# Mutating a minibinder against a Lactococcus ArsC/Spx/MgsR family protein

The target is an ArsC/Spx/MgsR family protein from Lactococcus.

Target sequence: MTITIYEKPSCNSSKIALRCLDNYNIEYEKLRINSISFKHLVSILKMTECGLDDIVRTQRVPAVLKKKVRKLYSLTLSEALIYLLLNPELLRTPIIFSENKLLVGFNPYEIRKFIPNVYR

Starting binder: NELKEFIDLLKDMFFQQLKGLARKFMRKAGEELSEEELARVEASPEALIAYIRKKASEAEAGGGDPSVIKLVKQIIRYHDDFQEFVEEVIREAQ

This is the structural model for those sequences.
């Protein structure tokens, strides 16, 4: 099972998540959030419970991004996908996923679903 | 092949989103479906959109709540836009 983590260097939650996976010798592919692919974005959205609300920065958003967030939520889903590819800074980090598991943001309890039981 | 797999992924993703929107409608409209009714309505994207279109027609004919009417129309527009989007993806990948 391949685990992928989308991160950015300035994100403390991303650093903590990477450290956690490394501490358990978890094999993963690390990618920059600004390089998010269309296929990955679709795969991530498929696994959300609340759609865009699960992956978009909506809490404590810098003023410069608030206008873009309002624009995003005015779009249809297909338009929003394209807008996110063009404006990946609107996405939360880290985004950690495999074929059937998703975690957006760092959570020390939820990240355990990516760690084999033998290590716990 | 890769195109077919991607189109299926795209459709699966949209189906999950459509289920969420339909459930939001059900809560807002006070729709109370049995487990069996919900399973039939959510069995496929086609069944789900057919349910939504039926509810839109009923609300318009009965002078329903404007906010509920707005939501069902938005869901239909999202669905129709996405169908056109899928067709465009297929055309461009030919």
């Amino acid at each position: 099972m391949t685990i992928t983590i989308y991160e950015k260097p300035s994100c403390n939650s991303s650093k903590i998540a990477l450290r956690c996976l490394d501490n358990y010798n978890i094999e993963y592919e690390k990618l920059r959030i600004n390089s998010i692919s269309f296929k990955h974005l679709v795969s991530i959205l498929k696994m959300t419970e609340c759609g865009l609300d699960d992956i978009v920065r909506t809490q404590r958003v810098p003023a410069v991004l608030k206008k873009k967030v309002r624009k995003l939520y005015s779009l249809t889903l297909s338009e929003a996908l394209i807008y996110l590819l063009l404006n990946p800074e609107l996405l939360r980090t880290p985004i950690i996923f495999s074929e059937n598991k998703l975690l957006v943001g760092f959570n020390p309890y939820e990240i355990r679903k990516f760690i084999p039981n033998v290590y716990r | 092949n890769e195109l077919k797999e991607f189109i299926d992924l795209l459709k699966d993703m949209f189906f999950q989103q459509l289920k969420g929107l339909a459930r939001k409608f059900m809560r807002k409209a006070g729709e109370e479906l049995s487990e069996e009714e919900l399973a039939r309505v959510e069995a496929s994207p086609e069944a789900l959109i057919a349910y939504i279109r039926k509810k839109a027609s009923e609300a318009e004919a009965g002078g329903g709540d404007p906010s509920v009417i707005k939501l069902v129309k938005q869901i239909i527009r999202y669905h129709d836009d996405f169908q056109e989007f899928v067709e465009e993806v297929i055309r461009e990948a030919q």

All structures and binding outcomes here are computed predictions, not measurements.

## 1. Mutant F14Y

With F14Y, computed binding goes down sharply. In the parent, here the starting binder, Phe14 of helix 1 packs against the target's Leu77. The tyrosine version has no reliable placement on the target. The only addition is a hydroxyl, so a polar tip probably fits poorly in this hydrophobic spot.

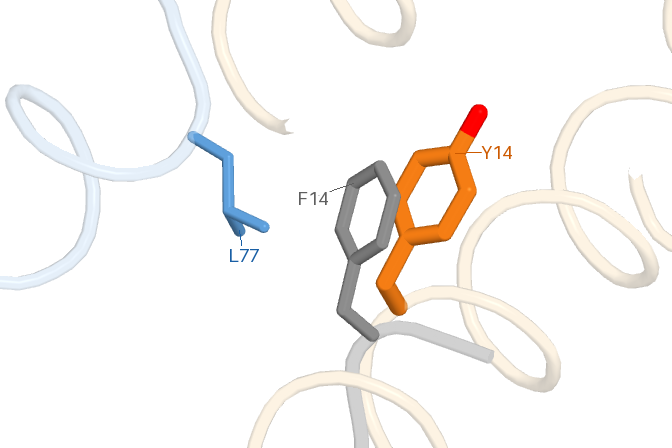
F14Y beside target Leu77, with the old side chain in gray, the new one in orange and target residues in blue. Throughout, dashed lines are the polar contacts of just the one model drawn; only those that persist from model to model count as bonds in the text.

## 2. Mutant D81E

D81E makes the modelled interface deteriorate badly. The binder's Asp81, in helix 4, hydrogen-bonds to target Thr76 and Ser78 and rests against Thr76, with the target's similarly charged Glu79 nearby. Glutamate leaves the binding mode uncertain. Its extra methylene may carry the carboxylate past the two hydroxyls.

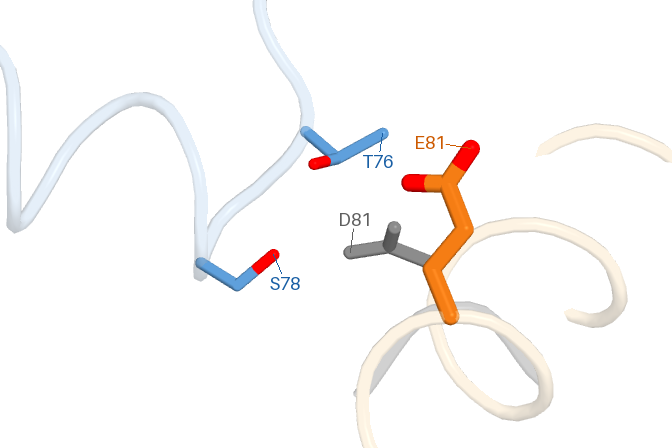
D81E laid onto the parent's pose, with target Thr76 and Ser78.

## 3. Mutant D81S

Computed binding goes down with D81S, though less than with glutamate. Serine keeps both hydrogen bonds and the packing on target Thr76, and it removes the negative charge near Glu79, so the contacts don't explain the loss. Aspartate stays in the parent.

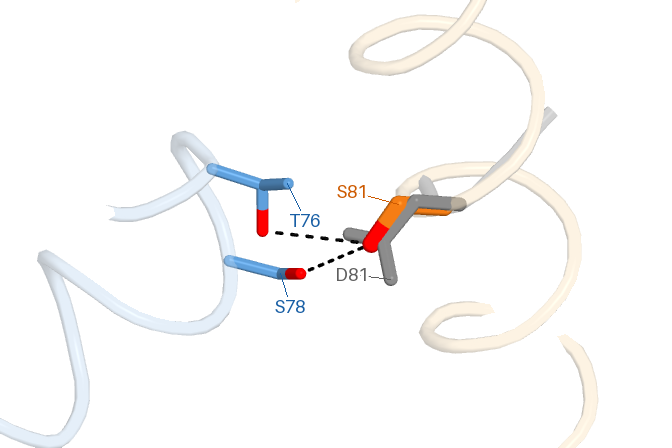
D81S with target Thr76 and Ser78.

## 4. Mutant L9P

The modelled interface deteriorates with L9P. The binder's Leu9 lies against target Val42, whereas proline only grazes Val42 and Lys46. Binder Asp12 also loses its salt bridge to Lys46, and Phe6 its contact with target Lys39. New contacts from binder Leu10 to target Phe38 and from Gln17 to Thr48 don't make up for it. Lost hydrophobic cover is a likely cause, and proline may also strain helix 1.

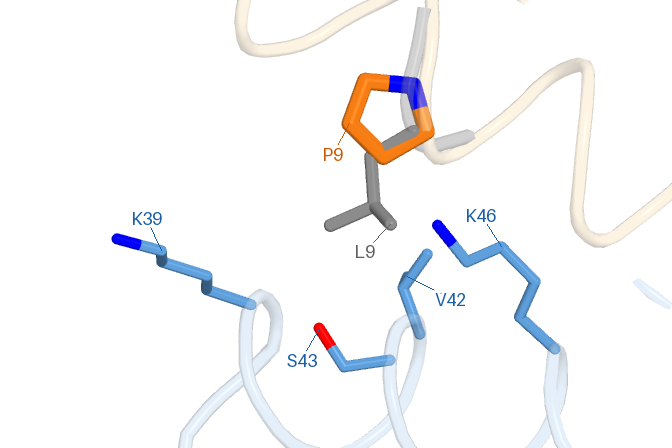
L9P with target Lys39, Val42, Ser43 and Lys46.

## 5. Mutant F6R

F6R sends computed binding down a long way. Phe6, early in the binder's first helix, packs on the target's Phe38 and Lys39, and with arginine no convincing complex forms. Trading an aromatic ring for a positive charge plausibly costs twice, removing a partner for Phe38 and repelling Lys39.

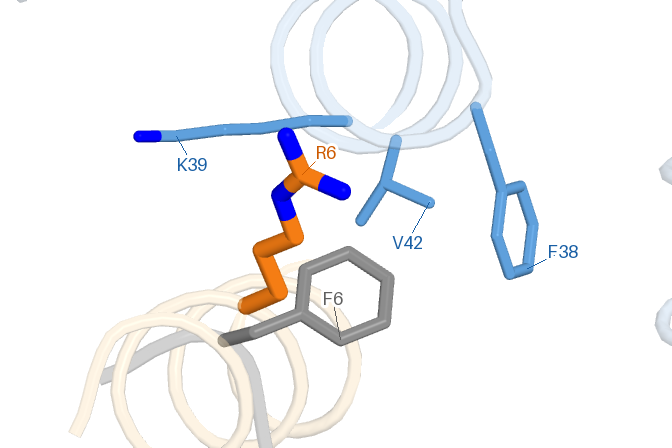
F6R superimposed on the parent's pose, with target Phe38, Lys39 and Val42.

## 6. Mutant L10S

For L10S, the modelled interface deteriorates severely. Leu10 is another binder residue covering target Val42, and the serine mutant cannot be positioned with any certainty. A small polar side chain probably leaves a gap over this nonpolar surface.

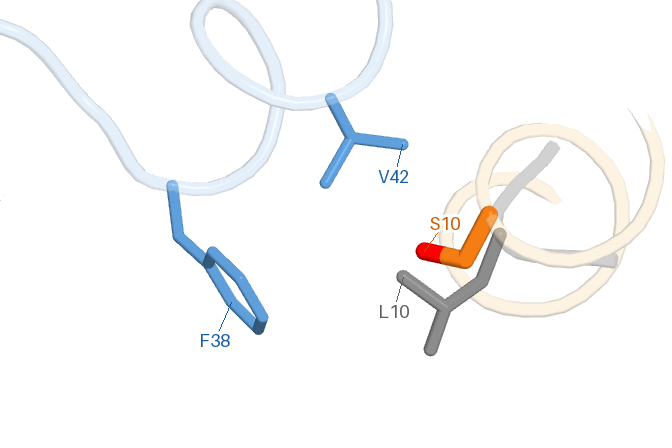
L10S overlaid on the parent's pose, with target Phe38 and Val42.

## 7. Mutant Q17E

Q17E brings computed binding down steeply. The binder's Gln17 hydrogen-bonds to the backbone of target Leu45 and packs on Leu77. Glutamate has nearly the same shape, yet gives no dependable binding mode. If the amide donates to a backbone carbonyl, a carboxylate cannot replace it, and its charge would be awkward beside the leucines.

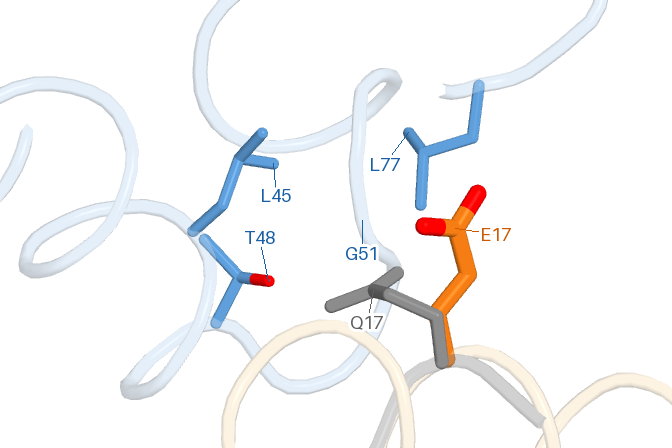
Q17E placed on the parent's pose, with target Leu45, Thr48, Gly51 and Leu77.

## 8. Mutant Q17K

The opposite charge, Q17K, also makes the modelled interface deteriorate heavily. No trustworthy arrangement takes the place of glutamine's contacts with target Leu45 and Leu77. Lysine can donate hydrogen bonds, so donating is evidently not enough. Both results suggest that this site suits a neutral amide of the right reach.

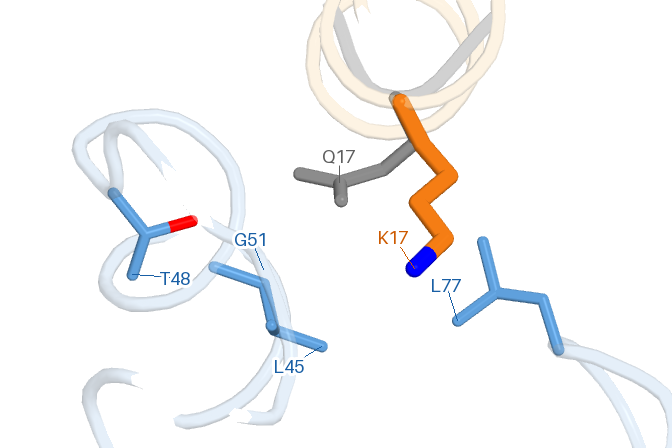
Q17K laid onto the parent's pose, with target Leu45, Thr48, Gly51 and Leu77.

## 9. Mutant M13L

Computed binding goes down drastically with M13L. The binder's Met13 nestles among target Val42, Leu45, Lys46 and Leu77, and with leucine the docking becomes unreliable. Both side chains are hydrophobic, which points to shape. Slender, flexible methionine can probably reach where a shorter, branched leucine cannot.

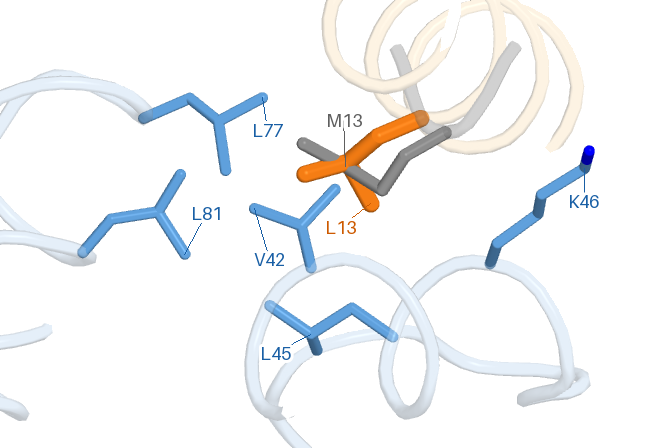
M13L with target Val42, Leu45, Lys46, Leu77 and Leu81.

## 10. Mutant Q74R

With Q74R, the modelled interface improves, and this mutant becomes the parent. Neither glutamine nor arginine at this position in the binder's helix 4 touches the target consistently, so direct contacts don't account for the gain. An effect on the helix itself or on longer-range electrostatics is possible, but unproven.

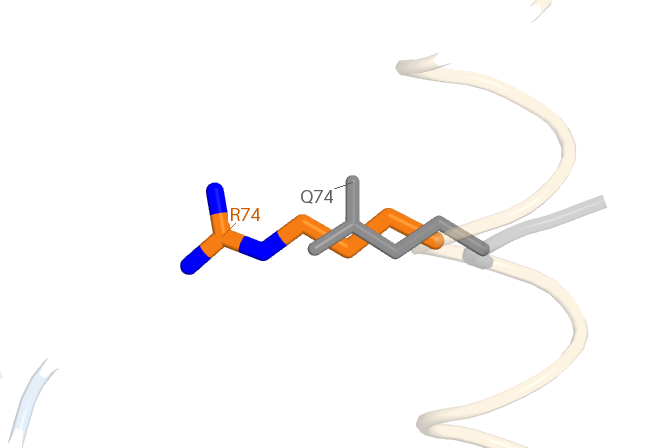
Q74R, with no target residue close enough to be drawn.

## 11. Mutant D81E on the Arg74 parent

In this background, D81E takes computed binding far down. Binder Asp81 still hydrogen-bonds to target Thr76 and Ser78 in the parent, and glutamate again leaves no credible complex. Arg74 does not rescue it, which supports the idea that the longer side chain is a poor fit.

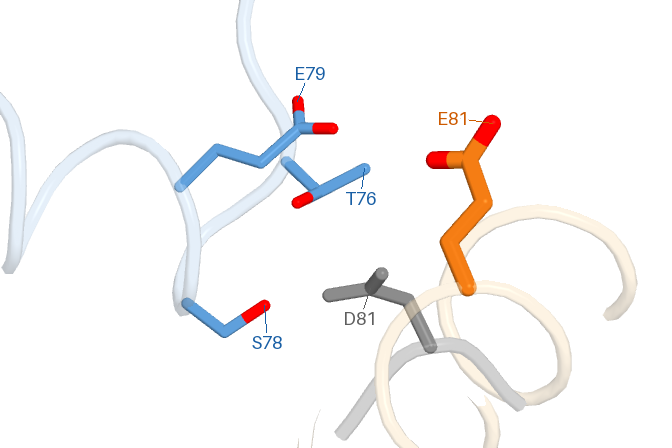
D81E with target Thr76, Ser78 and Glu79.

## 12. Mutant L9S

L9S causes the modelled interface to deteriorate. Like proline, serine merely brushes target Val42 and Lys46, and binder Asp12 again loses its salt bridge to Lys46. Since serine cannot kink a helix as proline does, the simplest explanation for both is the missing leucine, which covers Val42 and may help steady the neighbouring ion pair.

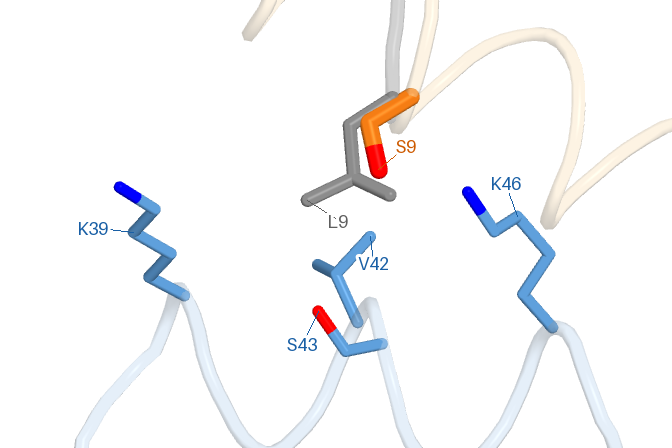
L9S with target Lys39, Val42, Ser43 and Lys46.

## 13. Mutant G20A

Computed binding goes up with G20A, which joins Arg74 in the parent. Gly20 in the binder's helix 1 has no lasting contact, while alanine's methyl group reaches Cys50 in a target loop. Alanine also favors a helix more than glycine does, and both effects may contribute.

Other contacts shift too. Binder Leu9 now packs on target Lys39 in place of Phe6, and binder Gln16 packs on Lys46 and hydrogen-bonds to the backbone of Thr48. In helix 4, Tyr78 loses its hydrogen bond to the target's Leu75 backbone, and Asp81 is no longer close to Glu79.

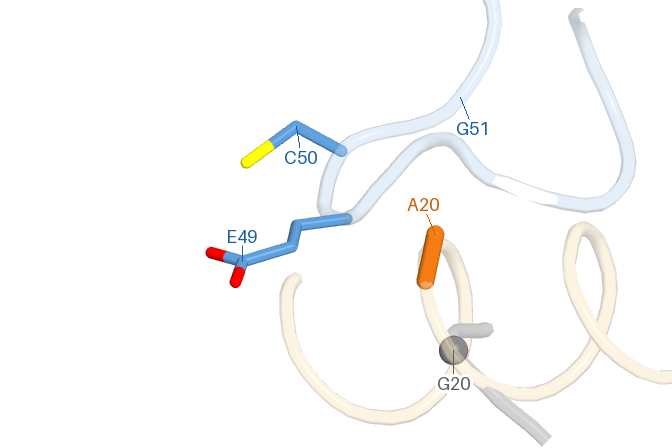
G20A with target Glu49, Cys50 and Gly51.

## 14. Mutant L10V

Under L10V, the modelled interface deteriorates. Binder Leu10 now packs on both target Phe38 and Val42, but valine hardly reaches Val42, and binder Phe82 loses contact with target Leu77. Binder Gln17 gains a hydrogen bond to the target's Leu52 backbone and Lys24 a salt bridge to Asp53, without offsetting the loss. Valine costs less than serine did on an earlier parent, suggesting that length and hydrophobicity both matter.

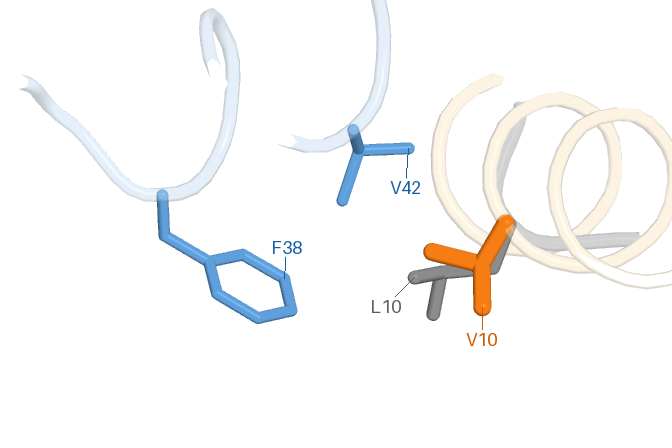
L10V with target Phe38 and Val42.

## 15. Mutant Q16N

Q16N drives computed binding down sharply. The binder's Gln16 lies along target Lys46 and hydrogen-bonds to the Thr48 backbone, whereas asparagine holds on to nothing. Binder Leu9 also lets go of target Lys39, and Phe82 of Leu77. The amide is the same but the chain is one methylene shorter, so reach is the likely problem.

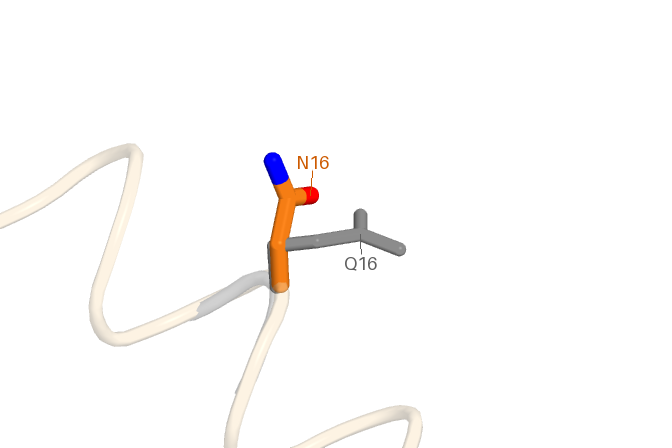
Q16N, with the old binder laid onto the new pose and no target residue near enough to be drawn.

## 16. Mutant A20V

The modelled interface improves with A20V, and the mutation is kept. Valine packs on target Cys50 as alanine did, and binder Lys24 forms a salt bridge with target Asp53. That bridge also appears in L10V, so it is no guarantee of a gain. Valine's larger nonpolar surface probably covers Cys50 better.

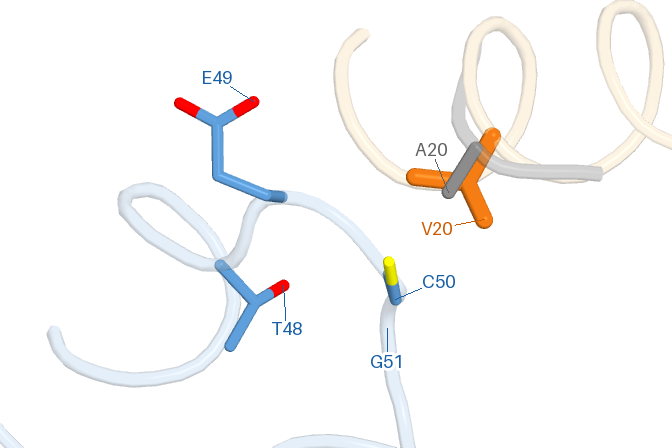
A20V with target Thr48, Glu49, Cys50 and Gly51.

## What this target wants from a binder

The best design overall differs from the start by Q74R and G20V, the latter reached through alanine. Its computed binding is far above the starting binder's, and its interface is predicted with confidence.

Final binder: NELKEFIDLLKDMFFQQLKVLARKFMRKAGEELSEEELARVEASPEALIAYIRKKASEAEAGGGDPSVIKLVKRIIRYHDDFQEFVEEVIREAQ

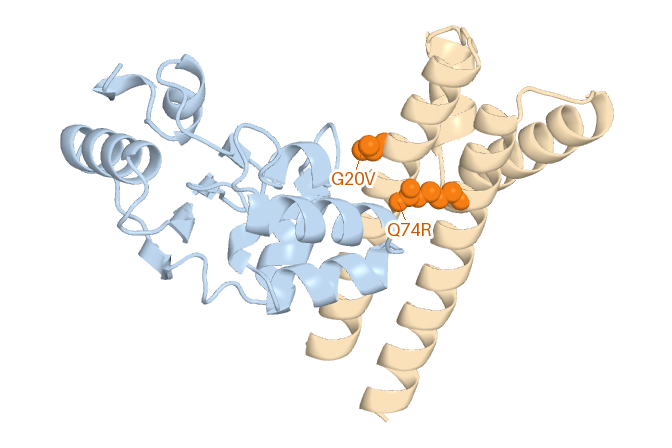
The final complex, with the target in pale blue, the binder in pale orange and the side chains that differ from the start as orange spheres.

The predictions favor a hydrophobic face on binder helix 1 against the target's Phe38, Val42, Leu45 and Leu77. That means an aromatic Phe6, full-length leucines at 9 and 10, an unbranched Met13, and Phe14 without a hydroxyl. At binder position 20, facing target Cys50, valine does better than alanine, and alanine better than glycine.

The polar contacts appear to depend on reach and charge. Glutamine is favored at binder position 16, for the target's Thr48 backbone, and at 17, for the Leu45 backbone and Thr48. Salt bridges from binder Asp12 to target Lys46 and from Lys24 to Asp53 flank them, though neither binder residue was mutated.

On helix 4, the predictions favor Arg74, which in the final model hydrogen-bonds to the target's Tyr73 backbone. Asp81 is preferred to serine or glutamate, although it ends up only packing on target Thr76. The binder's untested aromatics complete the surface: Tyr78 on target Leu75, Thr76 and Leu77, Phe82 on Leu77, and Phe85 on Phe38 and Ser78.

The predictions argue against shrinking the hydrophobic face or making it polar, and against either charge at binder position 17. Even conservative swaps deserve caution, since F14Y, M13L, Q16N and D81E each carry a large predicted cost.